Target, an MSP domain-containing protein from Triticinae: MEVPNLFMQISAYPWELLEFDLLELNFPFEINKKIPCSLQLTNVTDDYVAFDIEMMGILRYCIEPEKRVVPPRSKCNVMVTLQPHERVPHAMVCKDELFILRCAAVSEGLTAEDISEDMLNKKSGKEEADKVTLKVVILPITVD

Starting binder, a 64-residue minibinder: SEIERRIDELVEILGALRAIIAALLREKQRLGGRASPELERAIDEAIEEHRRYSKEYKEVEAQL

In silico complex, binder last:
């Protein structure tokens, strides 16, 4: 019995482990330059939260850190840098690229090197895991 | 050329897959704890398809 009424609004409770300070990543493109975008994650739980990040797209990015364990109620800064390109990526700018973050609550004492695929996947009812995405926007430079 | 045509097709396929992934993840966020196993599977499958086409894109691009 599906009961999508007021009394069954369990989905209204936050299940998110990390909050983001941006809704999207913006990269104002410049030829032959690295273009940085900084993002702050906040662990909004009383648990340690492990995460990893994957960029899905055609362009090259550097992510620092690509993975980390965030202590309870703590913040973590992530720098995503669009790598240099010799040409304006004219045709590819119209195809949004994607930032995907996986995260899961984990035990105290783990380091980034301890993070495994098992840890970031939902496996049983005992582990909290999530996938979060941000839209990536490449802003082209108009040239006359 | 046929190589350049395939590259254009792959760019379109990958862009469409990213749009699908983003939409599914927005729906998952909207549903919170009510997200179904089917939605979770659809997200994982779209991500995996994107990875497969990305591999092909790199292989085809190397032929230019």
């Amino acid at each position: 019995m599906e009961v999508p009424n007021l009394f069954m609004q369990i989905s209204a409770y936050p299940w998110e482990l990390l909050e983001f300070d941006l809704l999207e990543l913006n990269f104002p493109f410049e030829i032959n330059k690295k273009i940085p975008c900084s993002l702050q994650l906040t662990n909004v739980t009383d648990d340690y939260v492990a995460f990893d990040i994957e960029m899905m797209g055609i362009l090259r990015y550097c992510i620092e850190p690509e993975k980390r364990v965030v202590p309870p109620r703590s913040k973590c800064n992530v720098m995503v840098t669009l790598q240099p390109h010799e040409r304006v990526p004219h045709a590819m700018v119209c195809k949004d690229e994607l930032f995907i973050l996986r995260c899961a609550a984990v035990s105290e004492g783990l380091t980034a090197e301890d993070i495994s695929e098992d840890m970031l996947n939902k496996k049983s009812g005992k582990e909290e895991a999530d996938k979060v995405t941000l839209k990536v926007v490449i802003l082209p430079i108009t040239v006359d | 050329s046929e190589i350049e045509r395939r590259i254009d097709e792959l760019v379109e396929i990958l862009g469409a897959l990213r749009a699908i992934i983003a939409a599914l993840l927005r729906e998952k966020q909207r549903l919170g704890g009510r997200a179904s196993p089917e939605l979770e599977r659809a997200i994982d499958e779209a991500i995996e398809e994107h990875r497969r086409y990305s591999k092909e894109y790199k292989e085809v691009e190397a032929q230019l």

Two binder helices lie across target strands carrying M56, L98, I100, K131 and T133, beside loops containing G57, I58 and D96. All structures and outcomes here are computed, not measured, and real binding may differ. Each candidate is built on and compared with the template, the best design so far.

## Candidate 1

Q: Loop residue G33 makes no steady target contact. With G to I at position 33, is the binder predicted to hold on as well as before?

A: Yes, about as well. I33 also stays clear of the target, which probably explains the indifference, although binder I43 now meets target K131. The template stands.

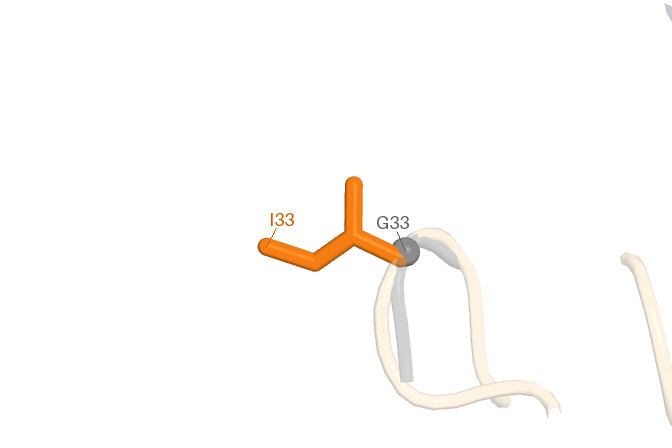
G to I at position 33, with no target residue near enough to draw; close-ups show old side chains gray, new ones orange and target residues blue. These views use one predicted model apiece and draw its polar contacts as dashes; the text counts only contacts that most of the models share.

## Candidate 2

Q: R18, in the first helix, rests against target G57, D96, E97 and L98 and hydrogen-bonds to the D96 backbone. What does R to Y at position 18 do to predicted affinity?

A: Nothing meaningful. The binder shifts, Y18 contacts D96 and L98, and binder G15 and H50 form hydrogen bonds to D96, perhaps compensating for the lost one. The template keeps R18.

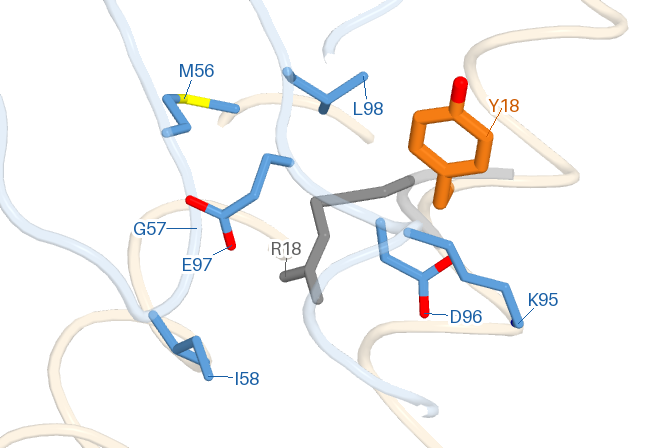
R to Y at position 18, near target D96 and L98.

## Candidate 3

Q: H50, in the second helix, lies against target M56. What is the predicted binding consequence of H to I at position 50?

A: Decline. No reliable binding arrangement emerges, so the cause is uncertain. Hydrophobicity alone seems insufficient beside this methionine.

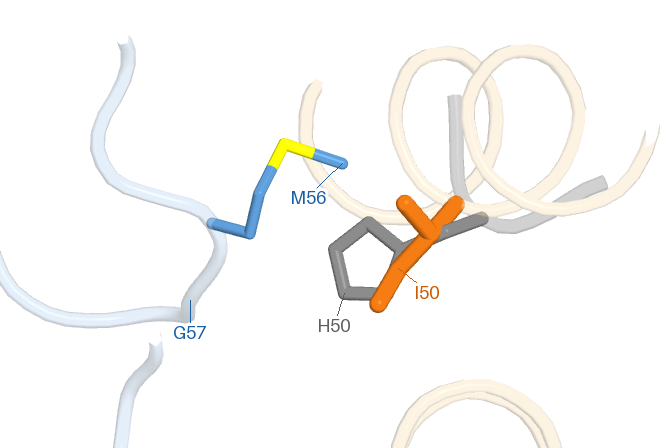
H to I at position 50, near target M56 and G57.

## Candidate 4

Q: With H to R at position 50, replacing the same M56 contact, is the binder expected to hold on as well?

A: No, far less well. The binder has no dependable placement; a long, charged side chain may fit poorly where the compact ring sits. H50 stays.

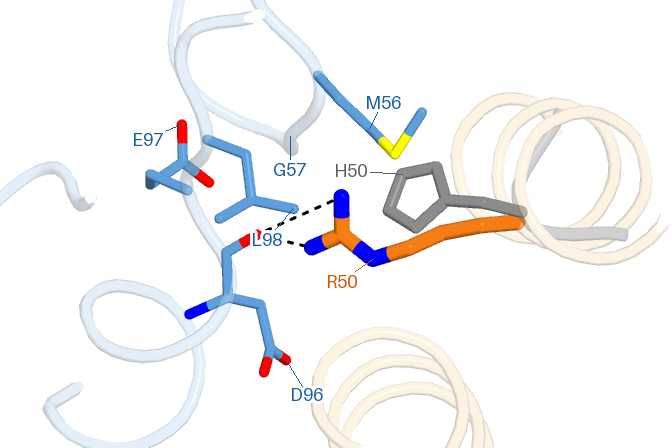
H to R at position 50, near target M56, G57 and D96.

## Candidate 5

Q: R18 engages the target's D96 loop, and L25 touches target T133. What do R to K at position 18 and L to A at position 25 do to predicted affinity?

A: They lower it, leaving the placement uncertain. Lysine offers fewer hydrogen-bond donors and alanine less nonpolar surface, but either could be responsible. Neither is kept.

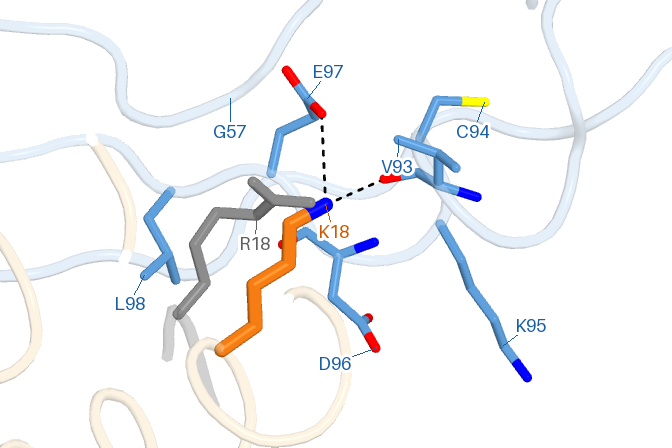
R to K at position 18, near target D96, E97 and L98.

## Candidate 6

Q: S54, in the second helix, has no steady target contact. What verdict describes the predicted effect of S to Q at position 54?

A: Improvement. Q54 hydrogen-bonds to the backbone of target M55 and G57, which serine is probably too short to reach. The binder shifts, and its R18 and I21 leave target L98. This becomes the template.

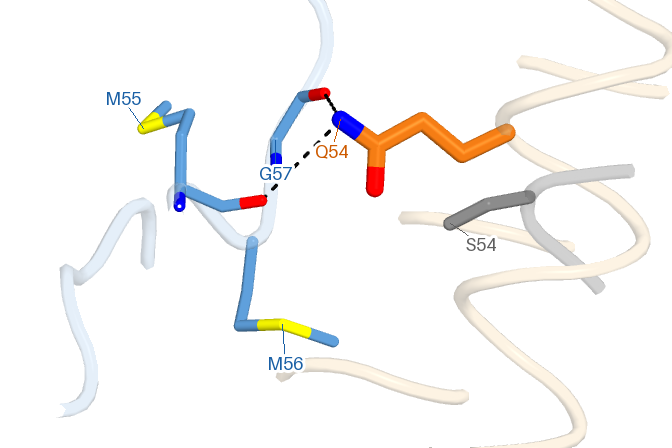
S to Q at position 54, near target M55, M56 and G57.

## Candidate 7

Q: Q29 touches target Y13, and D44 forms a salt bridge with target K131. With Q to A at position 29 and D to E at position 44, is the predicted hold as good?

A: No, it is weaker. E44 keeps the bridge, while A29 only grazes target I10. Losing Y13 may matter, but the substitutions are not separated. Both are dropped.

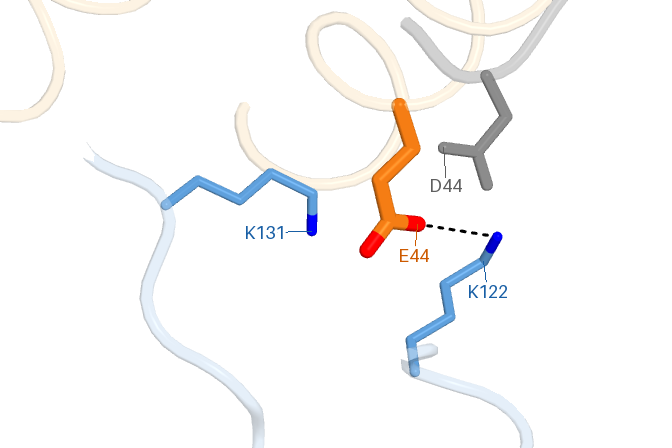
D to E at position 44, near target K122 and K131.

## Candidate 8

Q: Binder Q54 hydrogen-bonds to the backbone of target M55 and G57. What does Q to E at position 54 do to predicted affinity?

A: It lowers it sharply. The glutamate merely brushes G57, and gains elsewhere, including a salt bridge from binder K28 to target D130, do not compensate. Glutamate has glutamine's length but cannot donate hydrogen bonds, so the amide is probably essential. Q54 stays.

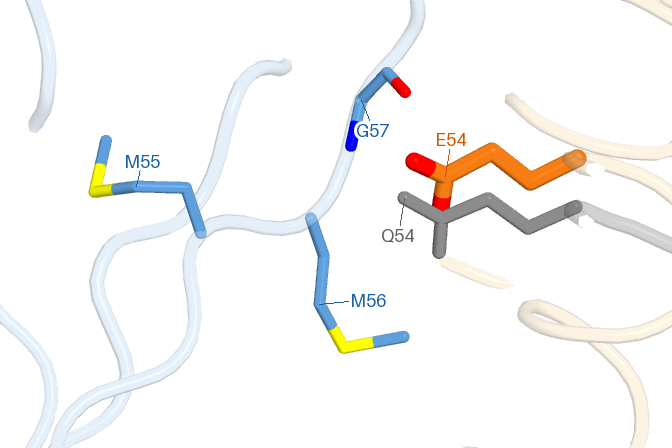
Q to E at position 54, near target M55, M56 and G57.

## Candidate 9

Q: L14 contacts target I58, and K28 sits near the like-charged target K131. How is binding predicted to respond to L to I at position 14 and K to L at position 28?

A: Decline, and a steep one. With no trustworthy bound structure, contacts cannot explain it, but removing the like charge is evidently not enough in this pairing. The template stands.

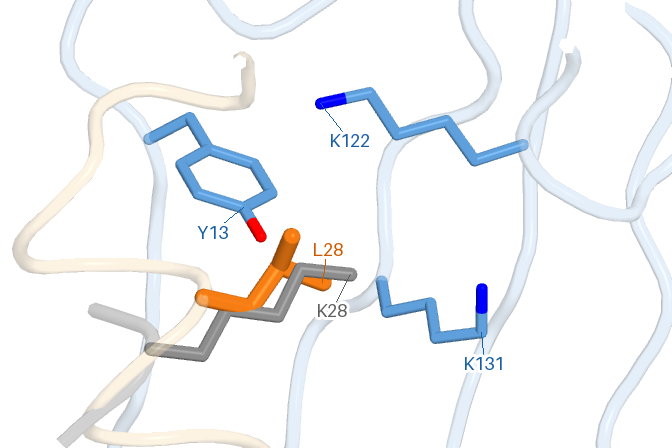
K to L at position 28, near target Y13, K122 and K131.

## Candidate 10

Q: K28 is still near target K131, and Y57 rests on target I58. With K to R at position 28 and Y to F at position 57, is the binder predicted to hold on as well?

A: Yes, and even better. R28 forms a salt bridge with target D130, while F57 keeps the I58 contact without a hydroxyl. Either may help, and both enter the template.

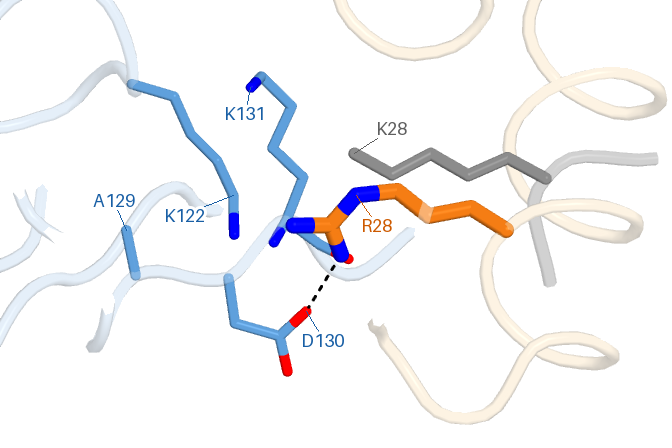
K to R at position 28, near target D130 and K131.

## Candidate 11

Q: R18 now touches target M56, G57, D96 and E97 and hydrogen-bonds to the backbone of K95 and D96. What does R to H at position 18 do to predicted affinity?

A: It lowers it greatly, and no reliable placement appears. Histidine may be too short to span a surface that arginine, and earlier tyrosine, can reach. R18 stays.

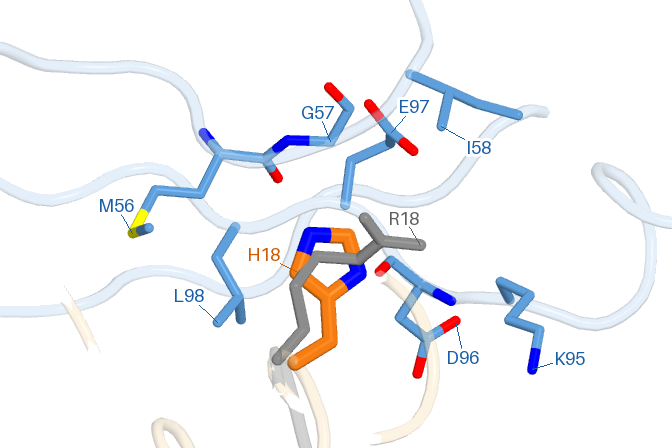
R to H at position 18, near target G57, K95 and D96.

## Candidate 12

Q: K58, late in the second helix, makes no steady target contact. What verdict sums up the predicted effect of K to F at position 58?

A: Improvement. F58 settles against target M55, I58 and R60. Its ring probably covers enough nonpolar surface to outweigh binder V11 and L14 loosening from I58 and Q29 leaving target Y13. This becomes the template.

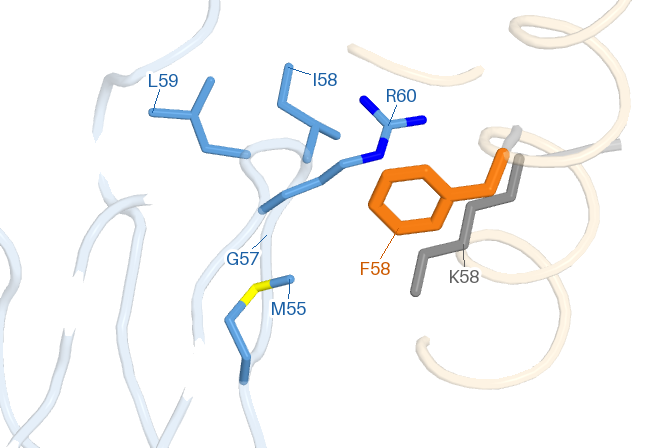
K to F at position 58, near target M55, I58 and R60.

## Candidate 13

Q: R18 bridges target M56, G57 and the D96 loop, while I47 contacts target M56 and K131. With R to T at position 18 and I to S at position 47, is the predicted hold as good?

A: No, it weakens. T18 touches D96 and L98 without the backbone hydrogen bond, S47 hardly reaches M56, and binder L25 loses target T133. The smaller side chains probably underfill the interface, though their shares are unknown. Both are dropped.

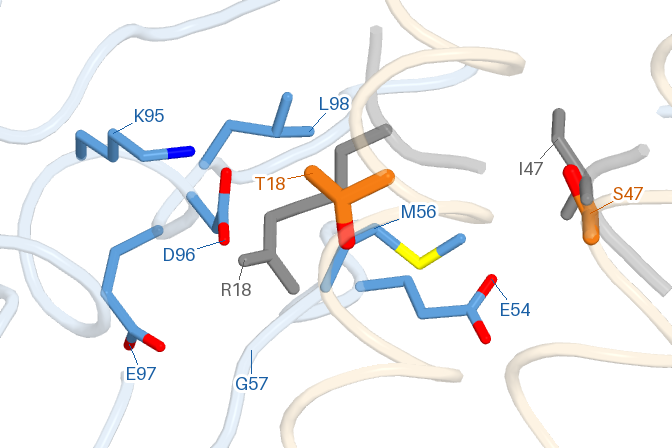
R to T at position 18 and I to S at position 47, near target M56, D96 and L98.

## Candidate 14

Q: H50 still lies against target M56. What does H to F at position 50 do to predicted affinity?

A: It lowers it. F50 keeps the M56 contact, while binder F58 trades target M55 for L59. Contacts do not clearly explain the loss; histidine's small size and polar ring may together suit this spot. H50 stays.

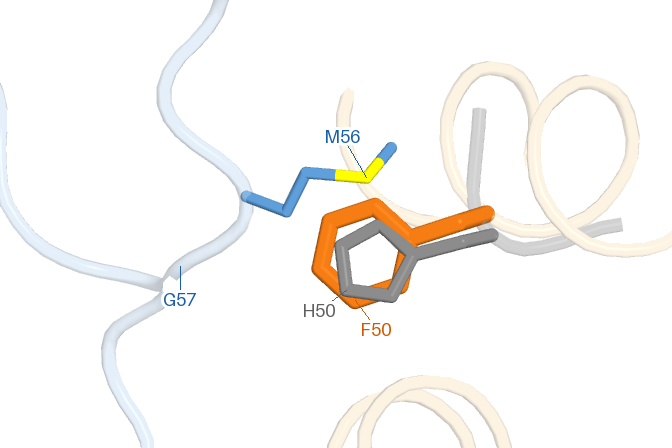
H to F at position 50, near target M56 and G57.

## Candidate 15

Q: L14 only skims target I58, and R28 pairs with target D130. What is predicted for binding with L to I at position 14 and R to K at position 28?

A: Decline. I14 does contact I58, but K28 loses the salt bridge and sits near target K131. Repulsion is plausible, though I14 appears in both losing pairs that contain it and may contribute. The template stands.

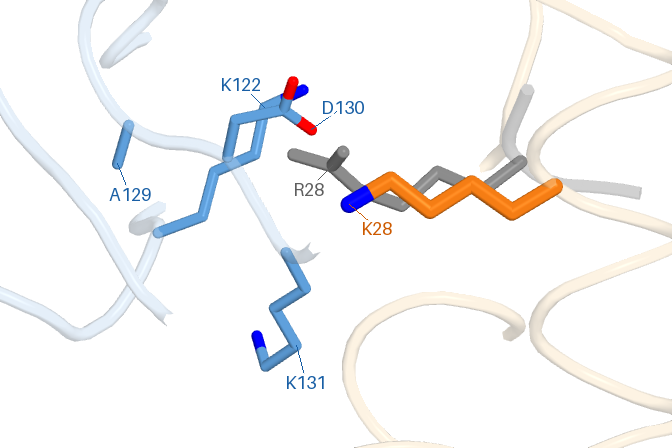
R to K at position 28, near target D130 and K131.

## Candidate 16

Q: A19 has no steady target contact, and R28 pairs with target D130. With A to P at position 19 and R to Y at position 28, is the binder predicted to hold on as well?

A: Yes, and even better. P19 meets target D96, and Y28 lies across D130 and K131. The salt bridges from binder positions 28 and 44 disappear, as does R18's hydrogen bond to D96. Close fit may outweigh charge pairing here, even though proline usually strains a helix. Neither substitution can be credited alone, and both are kept.

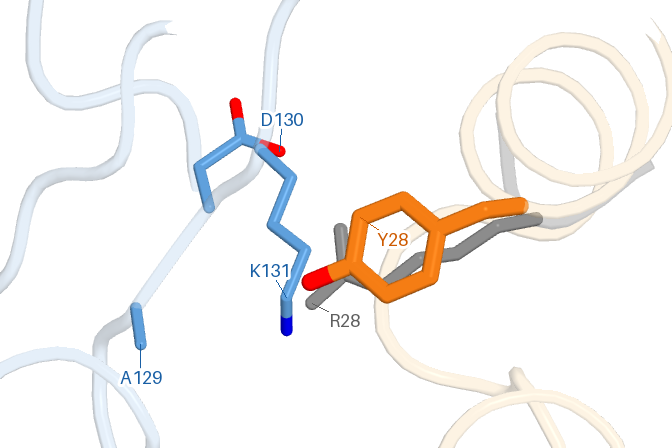
R to Y at position 28, near target D130 and K131.

## The final design

Candidate 16 is the best overall, predicted to bind far better than the start. It carries P19, Y28, Q54, F57 and F58.

Final sequence: SEIERRIDELVEILGALRPIIAALLREYQRLGGRASPELERAIDEAIEEHRRYQKEFFEVEAQL

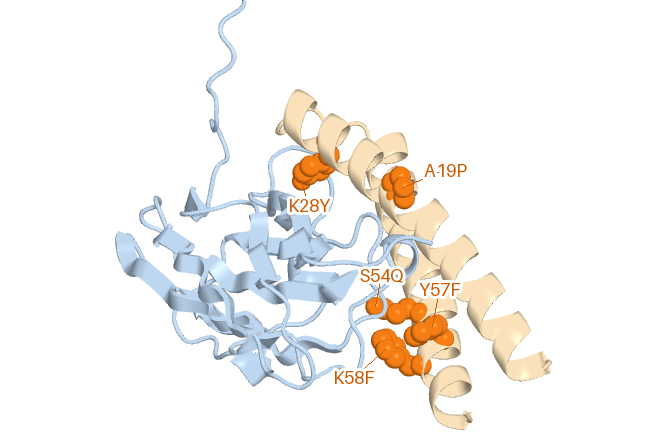
The final complex, with the target pale blue, the binder pale orange and side chains that differ from the start as orange spheres.

The predictions favor a binder that wraps the target's M55 to R60 stretch. Binder position 54 wants an amide for backbone hydrogen bonding, position 58 an aromatic ring, and position 50 histidine. Nonpolar V11 and F57 cover target I58, while I47 covers M56 and I100.

At the target's D96 loop, they favor a long side chain at binder position 18, arginine or possibly tyrosine, with proline accepted beside it. Near target D130 and K131, they favor tyrosine or arginine at position 28, though each is tested only alongside another substitution. Binder L25 and I43 add packing there, and elsewhere R51 and E61 form salt bridges with target E54 and R60, respectively.

The predictions argue against glutamate at binder position 54, histidine at 18, and isoleucine, arginine or phenylalanine at 50. More tentatively, they discourage isoleucine at 14 and smaller side chains at 25, 29 and 47.